How does a nanobody grip a surface made largely of loops, where prolines and small aliphatic side chains lie among threonines, charged groups and exposed backbone? It has to cover the nonpolar patches without stranding polar atoms that were content in water. That is the problem posed by our target, a KTSC domain-containing protein from Methanomicrobiales.

Here is the target: MNMVWDRHVSNGIRELGYDVETHTLAVVFPGKKTVLHAPVPYELYASLFHSYNPERVYRETIKDKIPVVTAR

And here is the starting nanobody: EVQLVESGGGLVQPGRSLTLSCAASGFTVSSYWMGWYRQAPGKQRELVAAIFLDVEIYADSVKGRFTISRDNAKNSIYLQMNSLRPEDTALYYCARIDVGKYKPTPDVWGQGTQVTVSS

All the structures and binding outcomes that follow are computed estimates, and none has been measured. Residues are numbered sequentially along each chain, without an antibody numbering scheme. Each step mutates the best binder so far, which I call the baseline, and is judged against it.

We begin in CDR3 with K103Y, where the binder's lysine only grazes target Pro41. Introduced into this binder, K103Y is a predicted improvement for binding. The tyrosine lies against target Lys65, and the binder's framework Lys63 now meets target Thr70. An aromatic ring may suit the aliphatic stem of Lys65 better than another positive side chain does. Tyr103 joins the baseline.

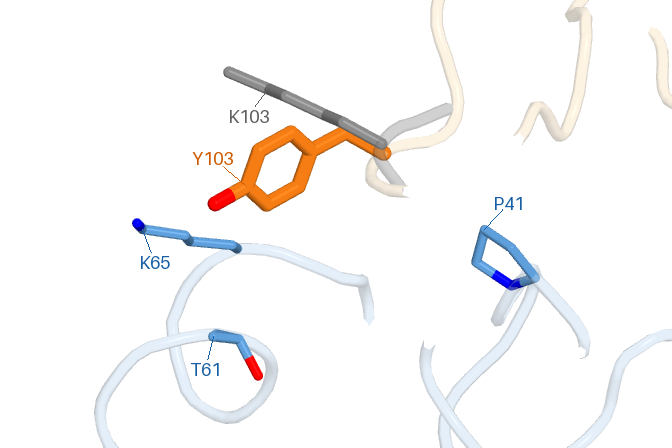
K103Y with target Pro41, Thr61 and Lys65, showing the old side chain in gray, the new one in orange and target residues in blue. The close-ups each come from a single predicted structure, whose polar contacts are dashed; some don't hold up in repeat predictions, and the text doesn't count them.

Next, F52Y/Y102F adds one hydroxyl and removes another. Phe52 in CDR2 rests on target Thr22, while Tyr102 in CDR3 brushes target Pro41 and Leu44. Against the target, this form is predicted to perform on a par with the baseline. Both rings keep their contacts, suggesting that neither hydroxyl matters much in this pose. We keep neither mutation.

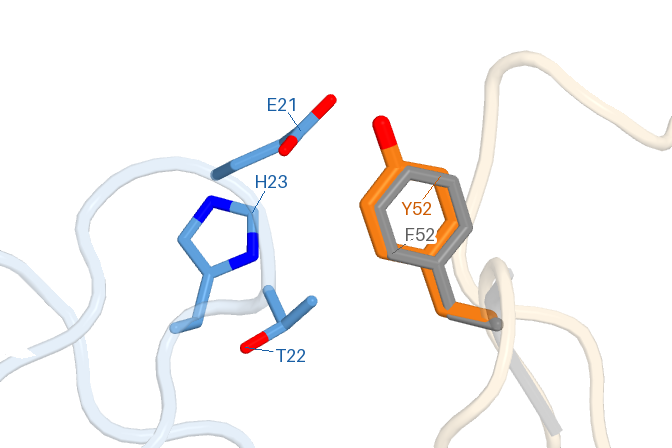
F52Y with target Glu21, Thr22 and His23.

L53Y replaces a CDR2 leucine that lies against target Glu21 and Thr22. Predicted affinity for the target: maintained. The tyrosine holds on to Thr22 alone, so its larger surface apparently finds nothing more to cover. The baseline stands.

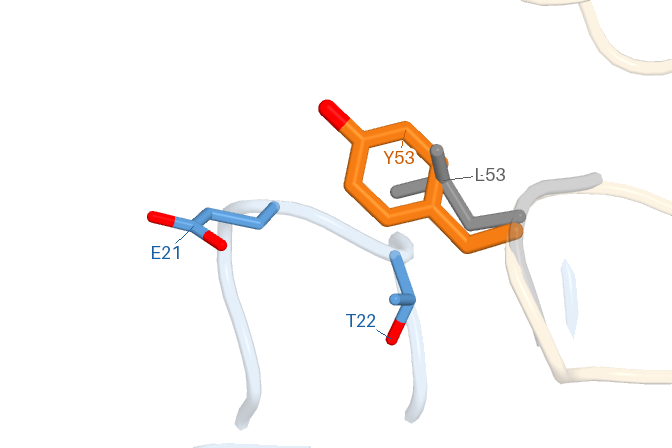
L53Y with target Glu21 and Thr22.

Further along CDR2, Y58W enlarges a ring that sits on target Thr70. The sequence containing Y58W is expected to bind with much the same tightness. Tryptophan only skims that threonine, which suggests that close ring contact here contributes little. Tyr58 stays.

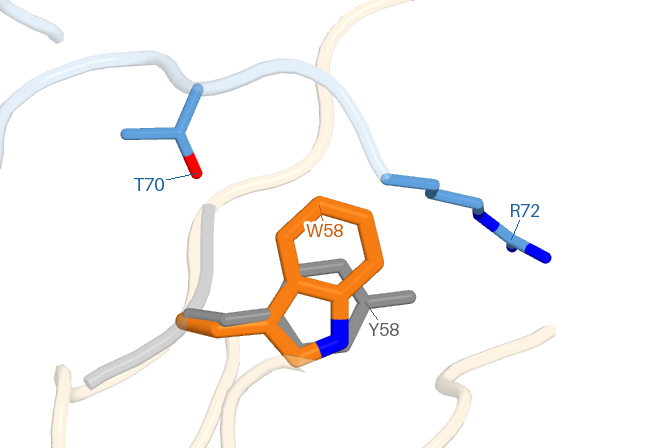
Y58W with target Thr70 and Arg72.

Now consider W33Y/V99F. Trp33 in CDR1 hydrogen-bonds to target His23 and covers target Ala38 and Pro39, while Val99 in CDR3 nestles against target His23, Pro39 and Pro41. With this pair, the prediction is a poorer binder than the baseline. Tyr33 bonds instead to the backbone of target Thr22 and touches Thr22 and Pro39, and Phe99 retains only His23. Elsewhere, binder Tyr103 gains a hydrogen bond to the backbone of target Thr61, and binder Lys63 leaves target Thr70. Disturbed packing around the prolines may be the cost, though this step cannot divide the blame. Both mutations are dropped.

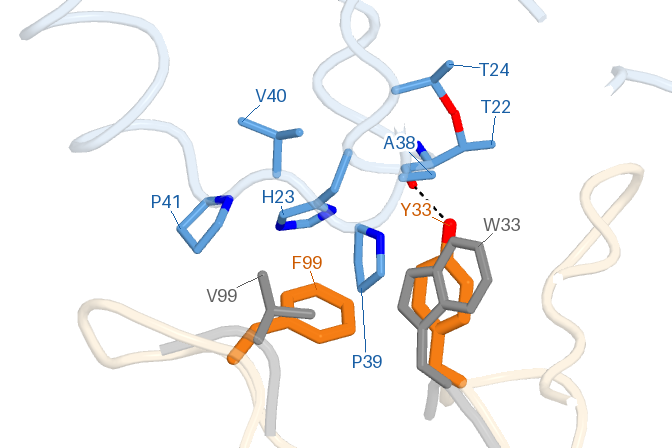
W33Y/V99F with target Thr22, His23, Ala38, Pro39, Pro41 and their neighbors.

What about V99F alone, replacing that valine against target His23, Pro39 and Pro41 while binder Trp33 remains? In this binder, it is a large predicted setback. The complex cannot be modelled reliably, so there are no new contacts to read. Phenylalanine is probably too bulky here, and the smaller Tyr33 may have given it some room in the previous step. We keep the valine.

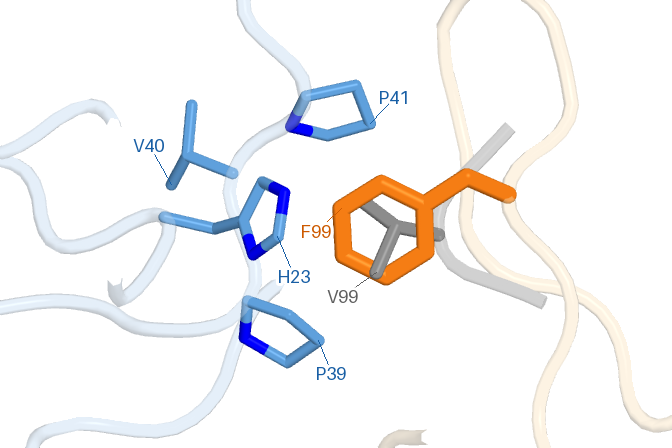
V99F with target His23, Pro39, Val40 and Pro41.

P104E changes a CDR3 proline that contacts target Pro39, Pro41 and Ile66. The P104E form is computed to perform far worse than the baseline. No dependable binding geometry emerges. Plausibly, a carboxylate pays heavily for shedding water beside these nonpolar residues, and the loop also loses proline's backbone restraint. We set it aside.

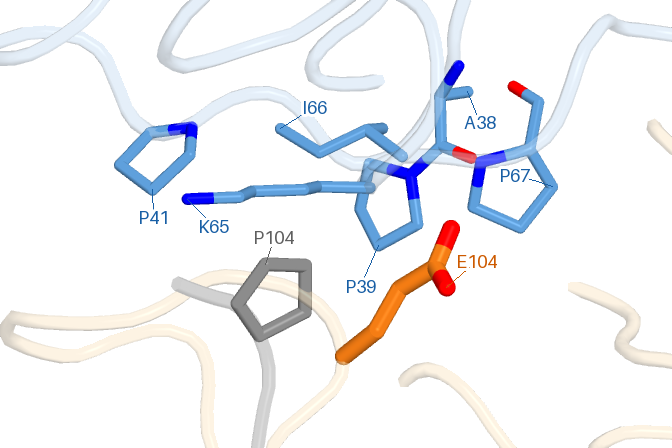
P104E laid onto the baseline's pose, with target Ala38, Pro39, Pro41, Lys65, Ile66 and Pro67.

P104T puts threonine in place of the same proline, facing target Pro39, Pro41 and Ile66. Modelled affinity: about the same. Threonine touches the two prolines only lightly. Binder Lys101 gains a backbone-to-backbone hydrogen bond with target Glu43, which binder Tyr102 also meets, while binder Lys63 and Tyr103 let go of target Thr70 and Lys65, respectively. A compact residue seems to let the loop trade one set of contacts for another. With no net gain, proline remains.

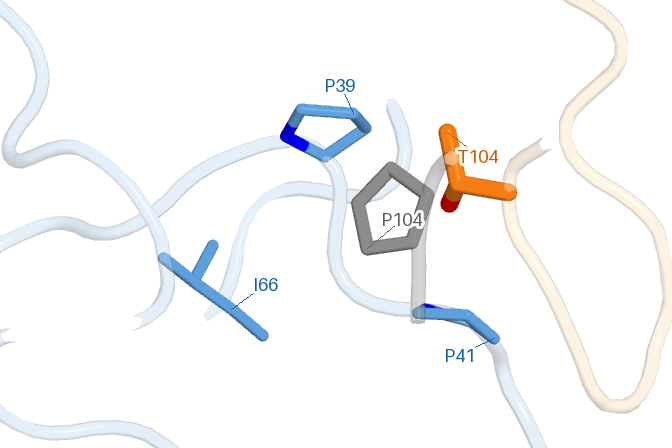
P104T with target Pro39, Pro41 and Ile66.

P104M offers that same nonpolar patch a long, flexible side chain in place of the ring. The sequence containing it is predicted to bind more loosely. Methionine reaches only target Pro39. Binder Tyr102 again meets target Glu43, but the same Lys63 and Tyr103 contacts disappear, as does a salt bridge from binder Glu56 to target Arg72. Being hydrophobic is apparently not enough without a matching shape, and the baseline holds.

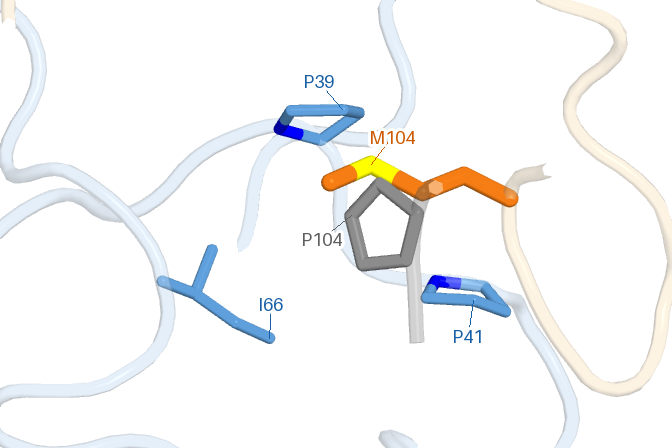
P104M with target Pro39, Pro41 and Ile66.

Back in CDR2, F52L removes the aromatic ring resting on target Thr22. With F52L, the binder is likely on par with the baseline. Leucine sits at the fringe of target Glu21, Thr22 and His23, and binder Lys63 and Tyr103 lose their packing partners. Position 52 seems not to require a ring, but the mutation is not carried forward.

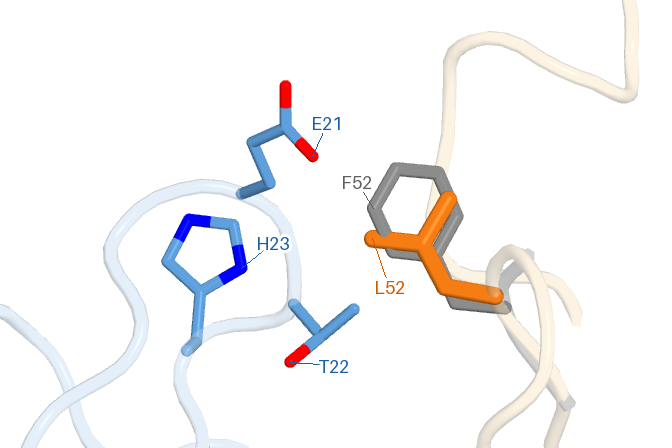
F52L with target Glu21, Thr22 and His23.

P104H brings an imidazole to the spot where proline meets target Pro39, Pro41 and Ile66. Introduced here, it is a setback for predicted binding. Histidine keeps only Pro39. Binder Tyr102 picks up target Glu43, while binder Lys63 and Tyr103 again lose their contacts. Like methionine, histidine is probably too large to reproduce the close fit of proline, which we retain.

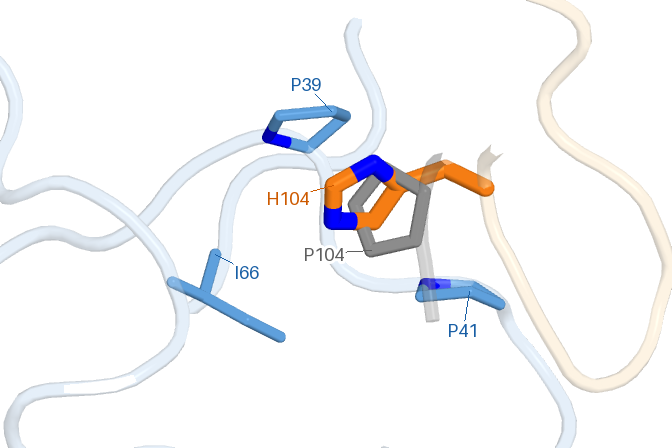
P104H with target Pro39, Pro41 and Ile66.

K101S/Y103R alters CDR3 at Lys101, which leans on target Glu43, and at Tyr103, which leans on target Lys65. Against the target, this form is expected to perform far worse than the baseline. Its placement is too uncertain to describe. Removing a positive charge near a glutamate while adding one near a lysine could be unfavorable, but we cannot assign the loss to either mutation. Neither is kept.

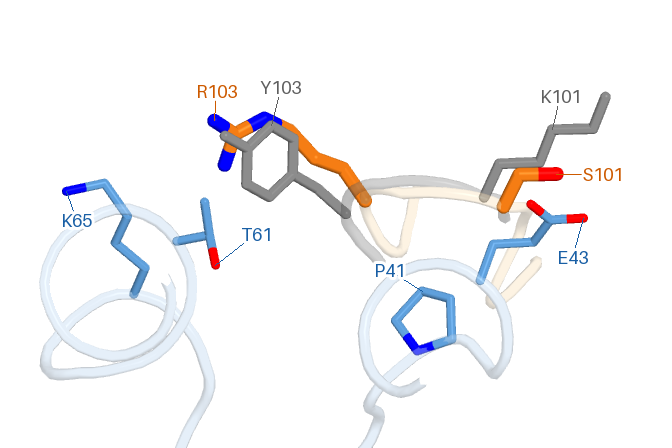
K101S/Y103R with target Pro41, Glu43, Thr61 and Lys65.

In CDR1, W33V exchanges the indole that bonds to target His23 and covers target Ala38 and Pro39 for a small branched group. The resulting sequence is predicted to bind much more loosely. It yields no trustworthy model of the complex. Valine can neither supply that side-chain hydrogen bond nor span the same surface, which likely explains the loss. Trp33 stays.

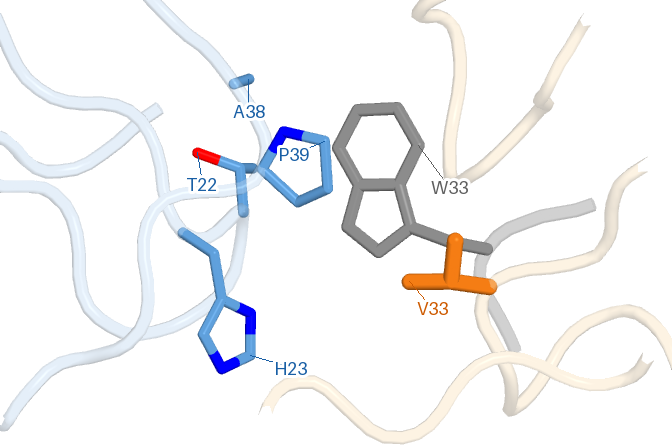
W33V with target Thr22, His23, Ala38 and Pro39.

Now we take F52Y by itself, at the phenylalanine lying on target Thr22. The prediction is a binder on par with the baseline. Tyrosine keeps that contact, although binder Lys63 slips off target Thr70. With phenylalanine, leucine and tyrosine all comparable, this looks like a permissive position, and we leave it unchanged.

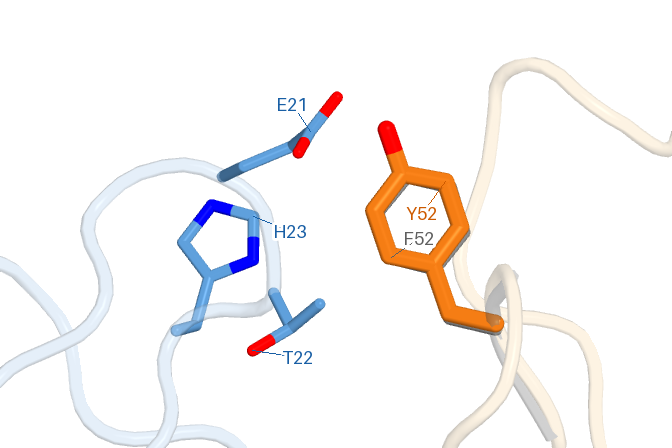
F52Y with target Glu21, Thr22 and His23.

I57A shortens a CDR2 isoleucine that presses against target Pro67 and Val69. Introduced into this binder, I57A is a large predicted improvement. Alanine still touches both residues, and binder Tyr58 now forms a backbone-to-backbone hydrogen bond with target Val68. The likely explanation is that isoleucine holds the two main chains apart, whereas a methyl group lets them pair. There are apparent costs: binder Phe52 and Leu53 ease away from target Thr22, binder Tyr103 stops packing against target Lys65, and binder Asp60 approaches the similarly charged target Asp64. Ala57 joins Tyr103 in the baseline.

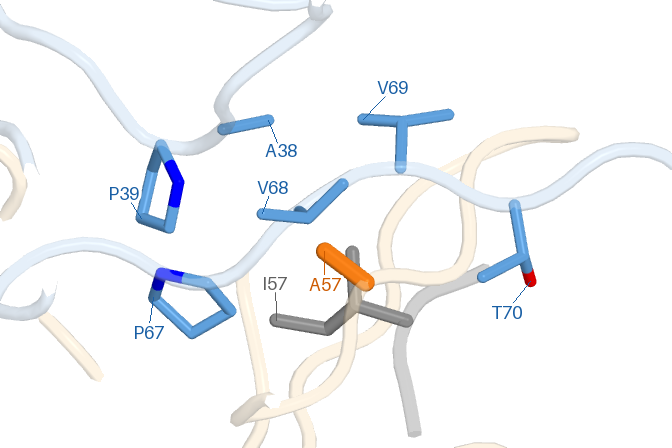
I57A with target Ala38, Pro39, Pro67, Val68, Val69 and Thr70.

On this baseline, Y103R replaces a tyrosine that hydrogen-bonds to the backbone of target Lys65. The Y103R form is computed to perform about as well as the baseline. Arginine merely brushes target Pro41, and binder Glu56 loses its packing and salt bridge with target Arg72. The contacts do not explain why this costs so little, though the added backbone pairing may make them more dispensable. We stay with tyrosine.

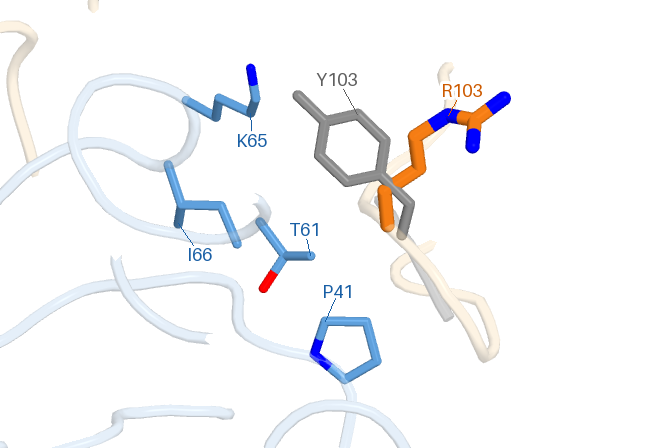
Y103R with target Pro41, Thr61, Lys65 and Ile66.

L53K/G100M involves two lightly engaged residues: Leu53 in CDR2 now only grazes target Glu21 and Thr22, and Gly100 in CDR3 grazes target Pro41. Predicted affinity for the target: improved. Lys53 remains just as peripheral, and Met100 has no consistent partner. Elsewhere, binder Ala57 reaches target Ala38, and binder Tyr102 settles on target Leu44 and hydrogen-bonds to target Ser47. In exchange, binder Val99 leaves target Pro41, binder Pro104 leaves target Pro39, and binder Tyr103 gives up its bond to target Lys65.

Replacing glycine may reshape CDR3 toward the target's helix, and lysine may feel the charge of target Glu21, but neither effect is isolated. Both mutations enter the baseline.

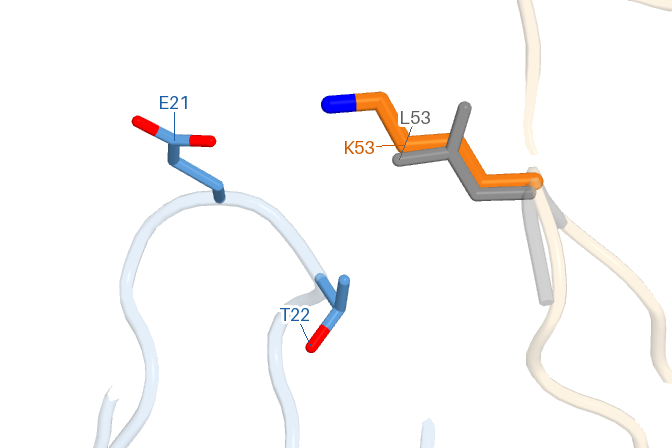
L53K with target Glu21 and Thr22.

K101V removes a CDR3 charge that at this point makes only glancing contact with target Pro41 and Glu43. The sequence containing K101V is modelled as binding about as tightly as before. Valine skims Pro41, and binder Ile97 gains contact with target Pro39. The lysine's charge seems to contribute little in this arrangement. The baseline is unchanged.

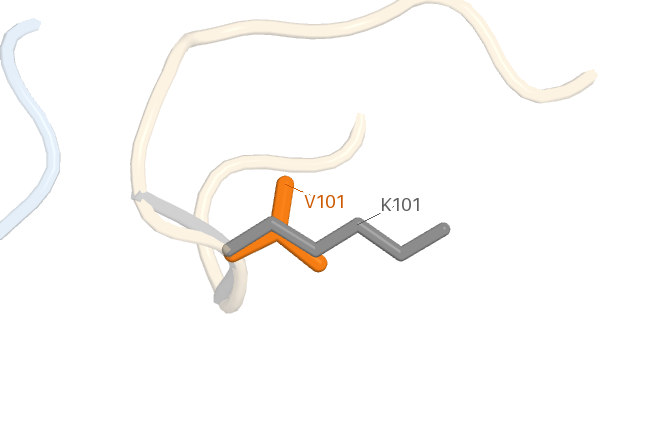
K101V, with no target residue close enough to be drawn.

Then comes E56R/Y102W. Glu56 in CDR2 pairs its backbone with that of target Thr70 and forms a salt bridge with target Arg72. Tyr102 in CDR3 lies across target Glu43, Leu44 and Ser47, hydrogen-bonding to the serine. With both mutations, the binder is predicted to be on par with the baseline. Arg56 preserves the backbone bond without the salt bridge, Trp102 keeps Glu43 and Leu44 but loses Ser47, and binder Ala57 parts from target Ala38. Backbone pairing and aromatic coverage may matter more than those polar side-chain links, although the mutations could also offset each other. Neither is adopted.

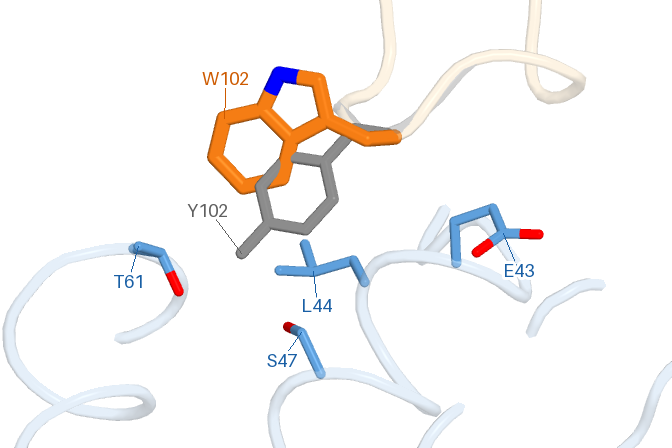
Y102W with target Glu43, Leu44, Ser47 and Thr61.

The best design of the series therefore carries L53K/I57A/G100M/K103Y. Its predicted binding is far better than that of the starting nanobody, and its interface is modelled with confidence.

Here is its sequence: EVQLVESGGGLVQPGRSLTLSCAASGFTVSSYWMGWYRQAPGKQRELVAAIFKDVEAYADSVKGRFTISRDNAKNSIYLQMNSLRPEDTALYYCARIDVMKYYPTPDVWGQGTQVTVSS

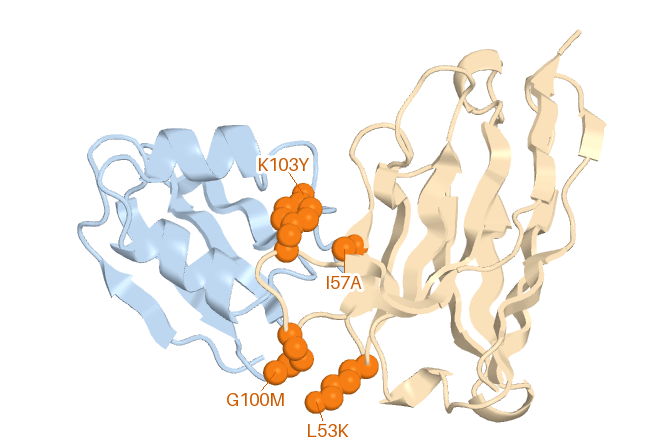
The whole final complex, with the target in pale blue, the binder in pale orange and the side chains of L53K/I57A/G100M/K103Y as orange spheres.

So what does this target want from a binder? The predictions favor a CDR2 that lies close along the target's main chain, with the backbones of binder residues 56 and 58 bonded to target Thr70 and Val68. Between them, at position 57, they prefer alanine to the bulkier isoleucine. They favor tryptophan at 33 and a compact valine at 99 against target His23 and Pro39, and proline at 104 against target Pro41 and Ile66, with threonine tolerated.

Around target Leu44, they favor aromatic residues at binder positions 102 and 103, although arginine passes at 103 once Ala57 is present. Lys53 and Met100 are supported only as a pair, and position 52 and the side chain at 58 allow some variation. What the predictions advise against is shrinking Trp33 to valine, crowding position 99 with phenylalanine, combining Ser101 with Arg103, at least alongside Ile57, and placing a bulky or negatively charged side chain at 104.